# Designing a minibinder against a Bacillales DUF2019 protein

The target is a DUF2019 domain-containing protein from Bacillales. Its binding site is mostly helical and mixes aromatic and aliphatic side chains with polar and acidic ones.

Target sequence: MEINNLVENCIKSAIEFGVATYEAGESARKRNHLYDKNFKNFKTLKSLGSKGIDELEKLLEHSSDYVKYSAATHLLSVKEEKAKMVLNRLVSKPKGFGFNVDMLIIEWDQGNLREYLG

Starting binder, 75 residues: MTEAERSRLAGLIEQGIDPDDAATLSDSELRFLVITYLAVNDDEESVDAAIELYAEVLGALSAAELRARYDRHFS

A model of the two together, with the target as the first chain:
């Protein structure tokens, strides 16, 4: 019950953040709030240990690119090769979303996000 | 990143970040917010300024490299 609810919350928050940011053009305050909610949800799922990591890996196969993006982002520190395979496919997506994915990979490779995503 | 550099980044993208709140963000959070600003802002002068400041302060890419990647995604 609890892990399944958390997975559903991760899916919902990832889509909500992605739509608000890249489709609806919401204010920075609203998209930052949704970013924080989504980040917290995925961090909590990851904190469950191997069960949480297994669920994140399943989310790499989700139909929503926003869900895939968030799952791969939080897997970078523990499943780097698998996460990067997914992220590299997302780089080709349109405009700001693809640009954000591209820059995420670059910043990660430079070591700039370890404290944040580790 | 120094406090002065952090203040310059926050001030540039102030519409998305309160300067007082920017002092409490980690360097990584600020990097993400600047990148998201670039990803969603359609004002060319603001984007140009943010690219230059990113290259100066954050340095993961030169301004020319970042501009080329930006143009690839937005062309």
């Amino acid at each position: 019950m609890e892990i399944n609810n958390l997975v559903e919350n991760c899916i919902k928050s990832a889509i909500e953040f992605g739509v608000a940011t890249y489709e609806a053009g919401e204010s920075a305050r609203k998209r930052n709030h949704l970013y924080d909610k989504n980040f917290k949800n995925f961090k909590t799922l990851k904190s469950l240990g191997s069960k949480g990591i297994d669920e994140l890996e399943k989310l790499l196969e989700h139909s929503s690119d926003y869900v895939k993006y968030s799952a791969a982002t939080h897997l970078l520190s523990v499943k780097e090769e698998k996460a990067k395979m997914v992220l590299n496919r997302l780089v080709s997506k349109p405009k700001g979303f693809g640009f954000n994915v591209d820059m995420l990979i670059i910043e990660w490779d430079q070591g700039n996000l370890r404290e944040y995503l580790g | 990143m120094t406090e002065a550099e952090r203040s310059r980044l926050a001030g540039l993208i102030e519409q998305g970040i309160d300067p007082d709140d920017a002092a409490t963000l980690s360097d990584s959070e600020l990097r993400f917010l600047v990148i998201t600003y670039l990803a969603v802002n359609d004002d060319e002068e603001s984007v140009d300024a943010a690219i230059e400041l990113y290259a100066e302060v954050l340095g993961a890419l030169s301004a020319a490299e970042l501009r080329a990647r930006y143009d690839r995604h937005f062309s």

At the start, the binder's helix 3 lies across target Y35, N100, M103 and Y116, while helix 5 gathers around target F99 and D102. Target E107 pairs with binder R31 and Y54.

All structures and binding outcomes here are computed, and none is measured. Each mutant is built on the best design so far and compared with it, and its mutations are kept only if predicted binding improves.

## E14F, I17A and T36I

What do E14F, I17A and T36I do to the starting binder? The mutant is predicted to bind better and becomes the best design so far. In helix 3, I36 trades threonine's hydrogen bond to target N100 for packing against target F17 and Y35. F14 in helix 1 gains a contact with target N32, while loop position 17 still has no steady partner. Added nonpolar packing plausibly helps, though no single mutation can take the credit.

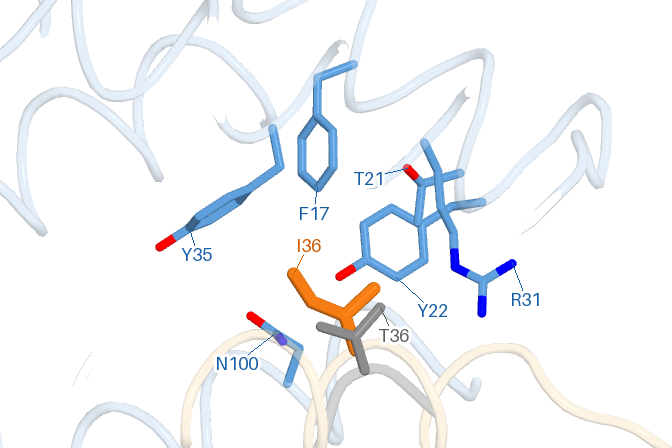
T36I among target F17, Y35 and N100, with the old side chain gray, the new one orange and target residues blue. The close-ups each come from a single predicted structure, whose polar contacts are dashed; the text goes by what most predictions agree on, which may be fewer bonds.

## I35R and A60E

How does the design respond to the charges of I35R and A60E? It is predicted to bind worse. R35 in helix 3 forms a salt bridge with target E107 but leaves target N100. In the loop, E60 touches target Q110 without alanine's backbone hydrogen bond. The new ion pair may not repay the lost packing.

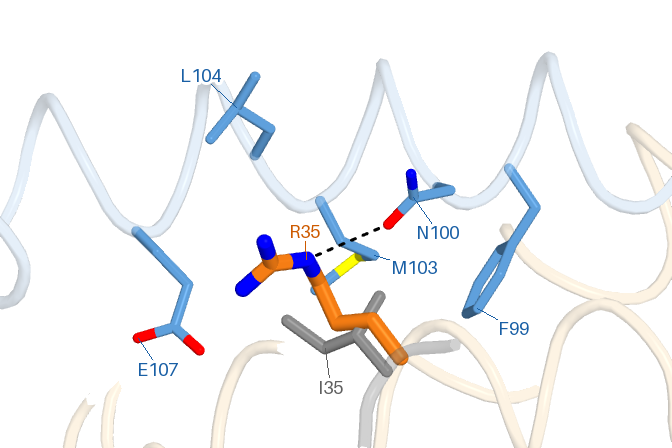
I35R beside target N100, M103 and E107.

## L61A and R69W

What happens with L61A and R69W? Predicted binding is far worse. Loop residue L61 normally covers target M103 and I106, and R69 in helix 5 forms a salt bridge with target D102. Removing that chemistry could be costly, but the mutant cannot be placed reliably on the target, so its contacts are unknown.

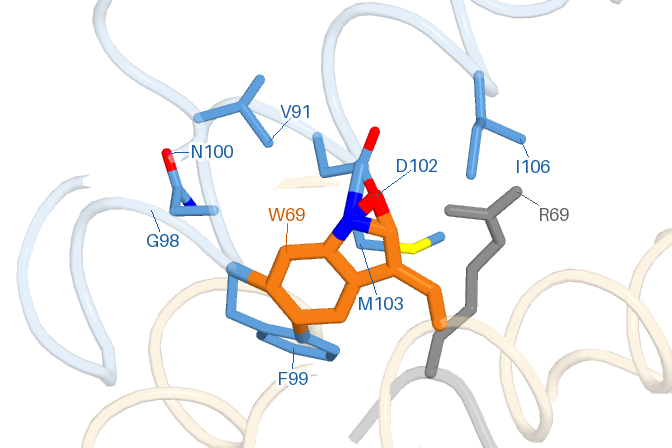
R69W with target D102, M103 and I106.

## I36A, A60V and F74Y

Do I36A, A60V and F74Y help or hurt? Together they are predicted to bind far worse. A36 no longer reaches target F17 and Y35, and V60 rests on target Q110 without the backbone hydrogen bond. Y74 in helix 5 gains a hydrogen bond to the backbone of target G96 but leaves target F99. Binder L61 also loses its packing, so the likely cost is nonpolar contact lost in several places.

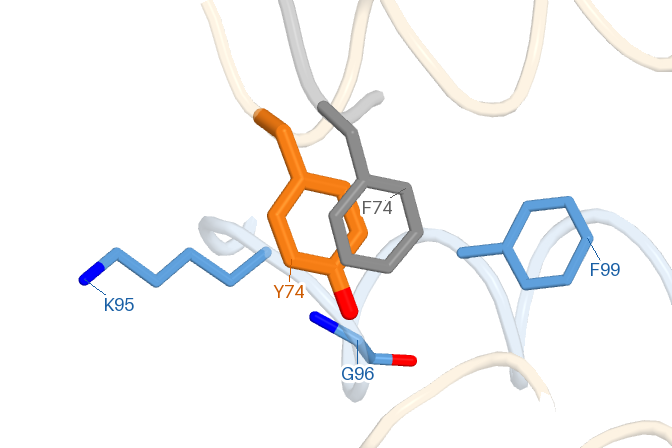
F74Y near target K95, G96 and F99.

## A39L and L61I

How do the aliphatic swaps A39L and L61I fare? This mutant is expected to bind far worse. L39 in helix 3 adds target Y22 to its contact with G96, and I61 keeps leucine's partners. However, binder F32 loses target L113 and Y116, and binder I35 loses target E107. Extra bulk or altered branching may shift helix 3.

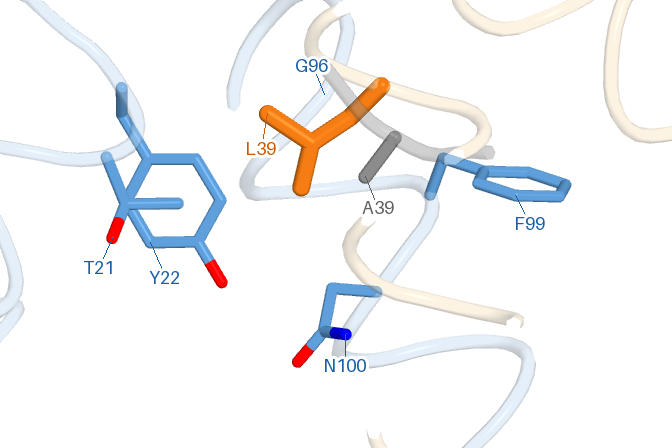
A39L beside target Y22, G96 and F99.

## E29D and R31T

What comes of shortening side chains in helix 3 with E29D and R31T? Predicted binding is about the same, so neither is kept. D29 avoids glutamate's close approach to the like charge of target D36 and hydrogen bonds to target Y116. T31 still touches target E107 but gives up the salt bridge. Gains and losses may cancel.

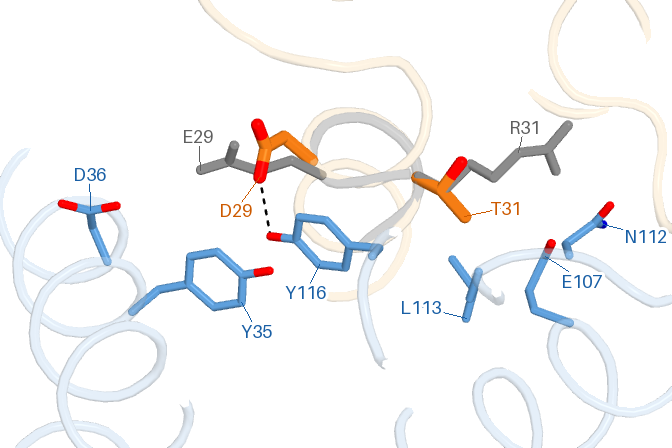
E29D and R31T with target D36, E107 and Y116.

## A60T and Y70M

Where do A60T and Y70M take the design? It is predicted to bind better, and both mutations carry forward. In place of alanine's backbone hydrogen bond to target Q110, T60 hydrogen bonds to target E107 and N112 while lying against Q110. M70 in helix 5 preserves the contact with target F99. A small hydroxyl side chain seems suited to the polar patch, although methionine may contribute too.

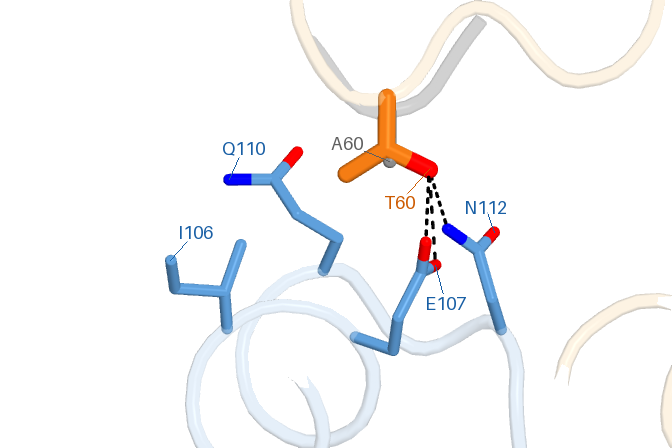
A60T near target E107, Q110 and N112.

## S28E and Y54R

What is the effect of S28E with Y54R? The pair makes predicted binding far worse. E28 in helix 3 hydrogen bonds to the target backbone at Y116, where serine uses N112. R54 in helix 4 forms a salt bridge with target E107 but lacks tyrosine's packing on target M103. Charge may be a poor substitute for that ring, though this mutant cannot separate the two mutations.

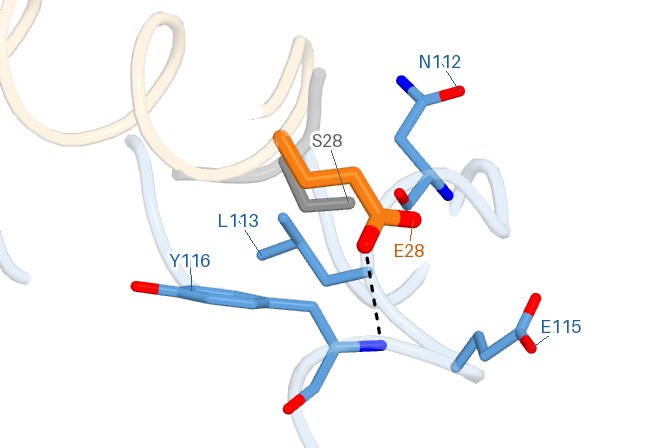
S28E beside target N112, L113, E115 and Y116.

## Q15M, S28T and T60Y

How do Q15M, S28T and T60Y compare with the best design so far? The mutant is predicted to bind worse. T28 and Y60 both lose hydrogen bonds to target N112, although Y60 reaches target I106 and still bonds to target E107. Loop position 15 has no lasting contact either way. A looser hold around target N112 is a reasonable explanation.

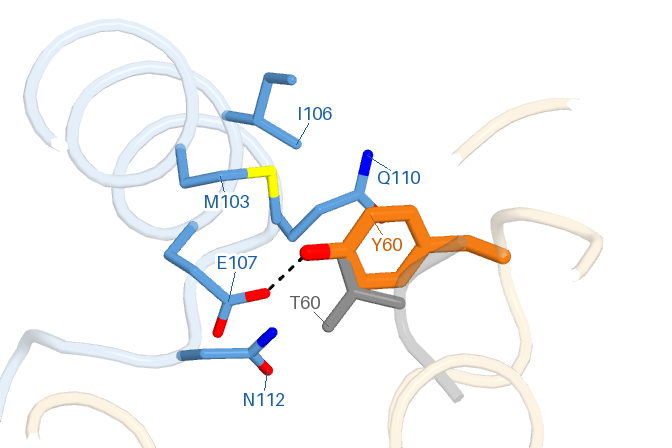
T60Y among target I106, E107, Q110 and N112.

## I13S, T60N and H73F

What follows from I13S, T60N and H73F? Modelled binding gets worse. F73 keeps histidine's packing in helix 5 and adds a backbone hydrogen bond to target K95, but cannot make histidine's bonds to target D102 and the F99 backbone. N60 loses the bond to target N112. These polar losses may outweigh the gains, which include a backbone hydrogen bond from S13 in helix 1 to target N32.

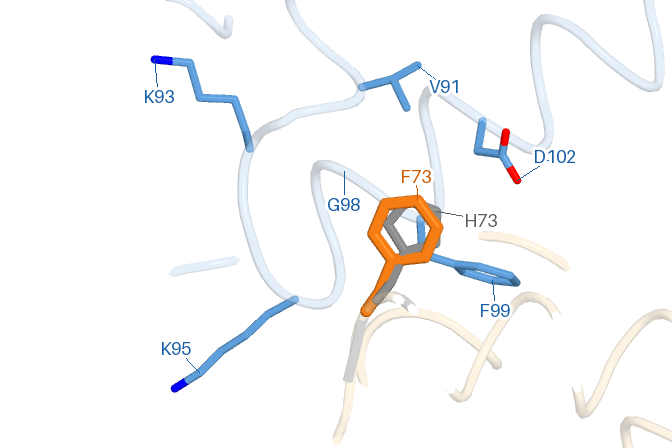
H73F with target V91, K95, F99 and D102.

## E56R and L58F

Do E56R and L58F make a difference? The prediction is essentially unchanged, and they are not carried forward. Neither helix 4 position makes steady contact with the target before or after, which probably explains why even a charge reversal is tolerated.

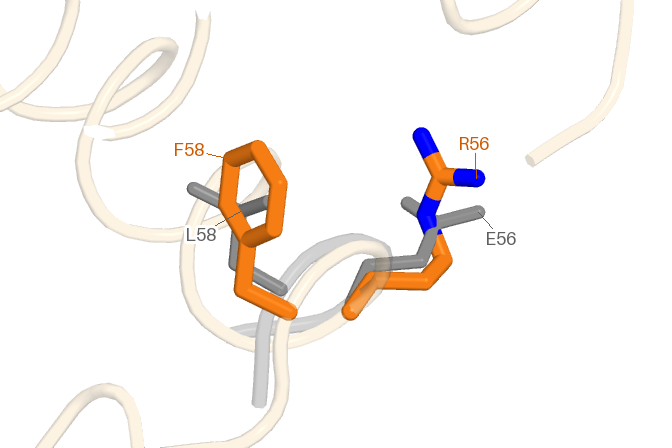
E56R and L58F, with no target residue close enough to draw.

## R31Y and I36Q

How does helix 3 take R31Y and I36Q? The design is predicted to bind worse. Y31 forfeits the salt bridge to target E107 and only grazes target N112. Q36 keeps target F17 but exchanges target Y35 for T21. Its polar amide may suit this aromatic patch less well than isoleucine, and the lost ion pair could add to the cost.

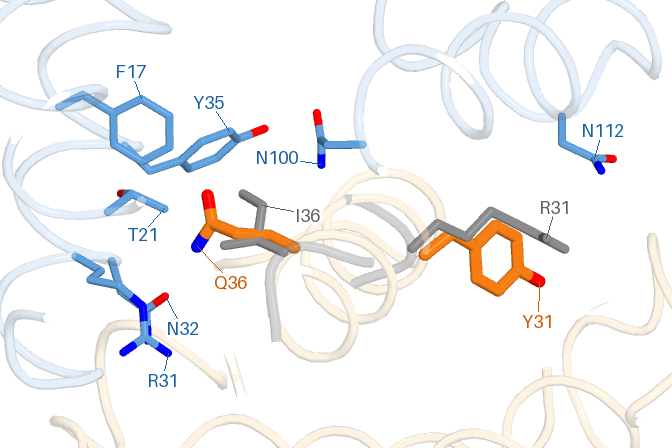
I36Q and R31Y with target F17, T21, Y35 and N112.

## F32I and R72L

What do F32I and R72L bring? This mutant is predicted to bind better and is now the best design so far. I32 in helix 3 keeps phenylalanine's contacts with target Y35, L104, L113 and Y116, dropping L117. In helix 5, R72 only brushes target D102, and L72 has no steady partner, while binder R69 gains packing on target D102. Isoleucine may fit more comfortably, but the contacts do not clearly explain the gain.

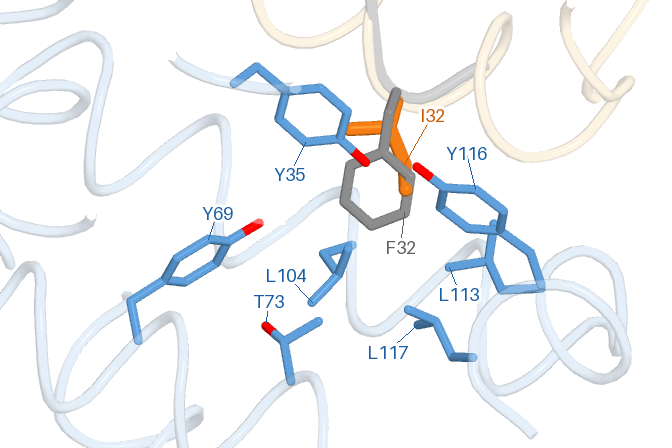
F32I among target Y35, L104, L113, Y116 and L117.

## I13V, L58F and L61W

What results from combining I13V, L58F and L61W? Binding is predicted to be worse. In the best design so far, L58 now touches target E107 and makes a backbone hydrogen bond to target Q110, and F58 does neither. W61 packs more fully on target M103 and I106, and the backbone of V13 bonds to target N32, but binder T60 loses its packing on target Q110. The larger rings may displace the loop.

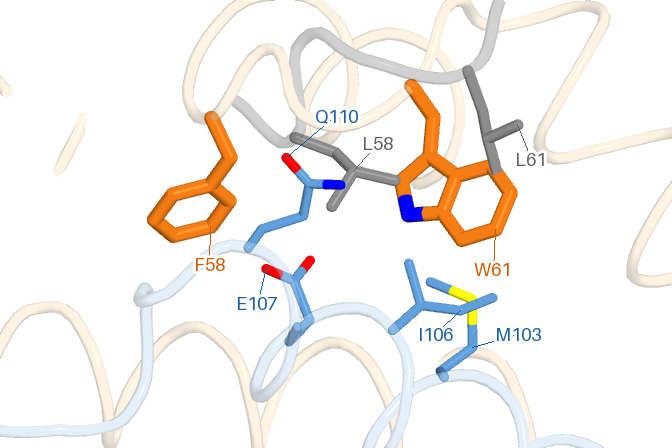
L61W and L58F near target M103, I106, E107 and Q110.

## I36A and L38F

How does I36A fare alongside L38F? The mutant is predicted to bind far worse. F38 in helix 3 meets target F99 as leucine does, whereas A36 loses target F17. Both mutants containing I36A fall steeply, which suggests that alanine is too small here, although neither tests it alone.

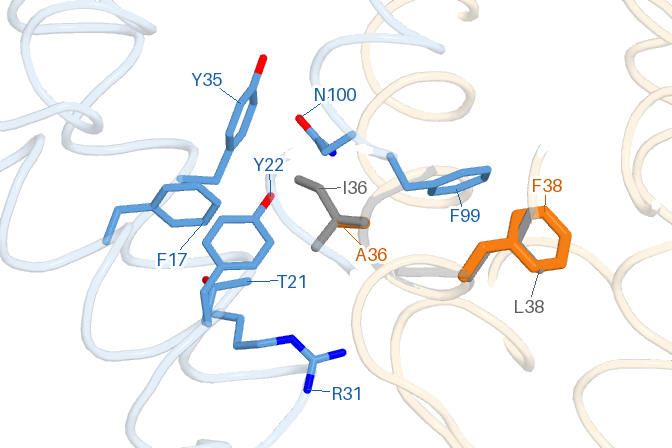
I36A and L38F with target F17, Y35, F99 and N100.

## I35Q and Y37T

What if helix 3 carries I35Q and Y37T? Computed binding is far worse. Q35 stays against target M103 but replaces packing on target N100 with a backbone hydrogen bond. Binder position 37 only skims target R31 in either form. Together with the I35R mutant, this points to a nonpolar preference at binder position 35.

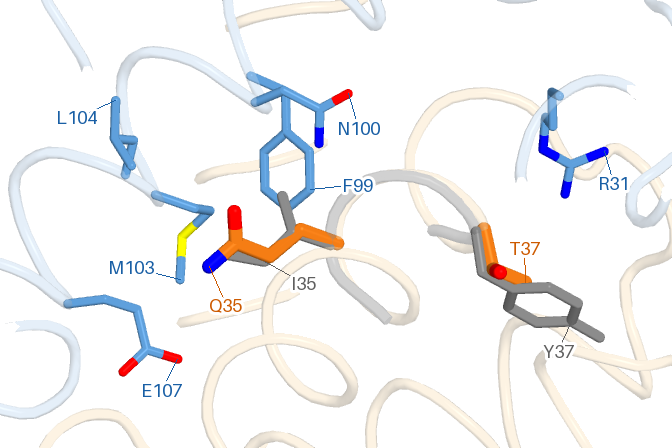
I35Q and Y37T beside target R31, N100 and M103.

## T60W and F74M

Which way do T60W and F74M move the design? It is expected to bind worse. W60 lies against target I106 and Q110 but lacks the hydrogen bond that T60 now makes to target Q110. M74 keeps target K95 and G96 and adds F99. Binder Y54 loses target M103, so the added packing may come at the expense of the fit nearby.

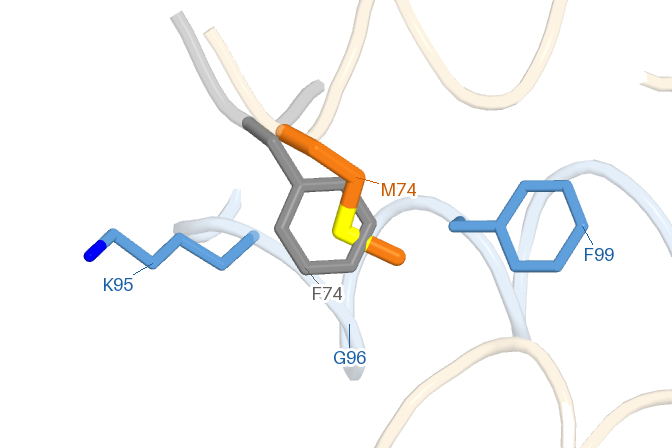
F74M near target K95, G96 and F99.

## S28E and V40A

What does S28E do when paired with V40A? Predicted binding stays about level, and neither is kept. E28 hydrogen bonds to the backbone of target E115 and Y116 but approaches the negative charge of E115. A40 in helix 3 keeps target R31 and loses T21 and Y22. These effects may offset each other. The result also hints that Y54R drives the steep drop seen with S28E earlier, though the backgrounds differ.

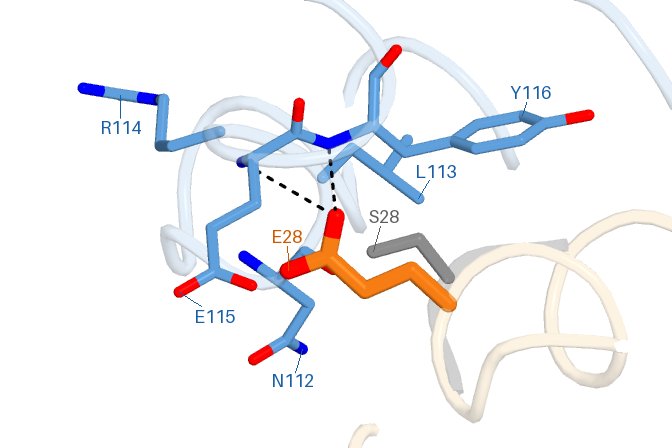
S28E with target N112, L113, E115 and Y116.

## The final design

The best design overall carries E14F, I17A, F32I, T36I, A60T, Y70M and R72L. It is predicted to bind far better than the start, and its interface is modelled with confidence.

Final sequence: MTEAERSRLAGLIFQGADPDDAATLSDSELRILVIIYLAVNDDEESVDAAIELYAEVLGTLSAAELRARMDLHFS

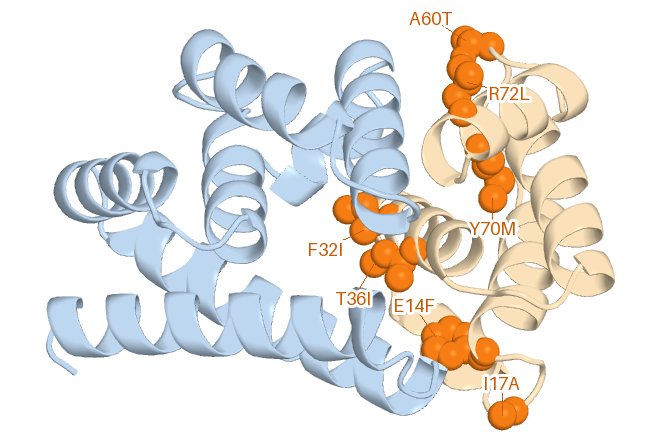
The whole final complex, with the target pale blue, the binder pale orange and side chains that differ from the start as orange spheres.

## What this target wants from a binder

The predictions favor a nonpolar face on helix 3: binder I32 against target Y35, L104, L113 and Y116, binder I35 against target N100 and M103, and binder I36 against target F17. Binder L38 and M70 cover target F99, with a small A39 beside target G96.

Around this core, they favor side chains that both pack and make polar bonds. Binder R69 and H73 engage target D102, binder Y54 and the seemingly more replaceable R31 engage target E107, and a compact T60 sits at target Q110.

Because the mutations come in groups, the cautions are inferences. On the binder, the predictions argue against polar residues at 35 and 36, alanine at 36, more bulk at 39, large rings at 60, and replacing Y54, L61, R69 or H73. A new salt bridge is not expected to make up for lost nonpolar packing on this surface.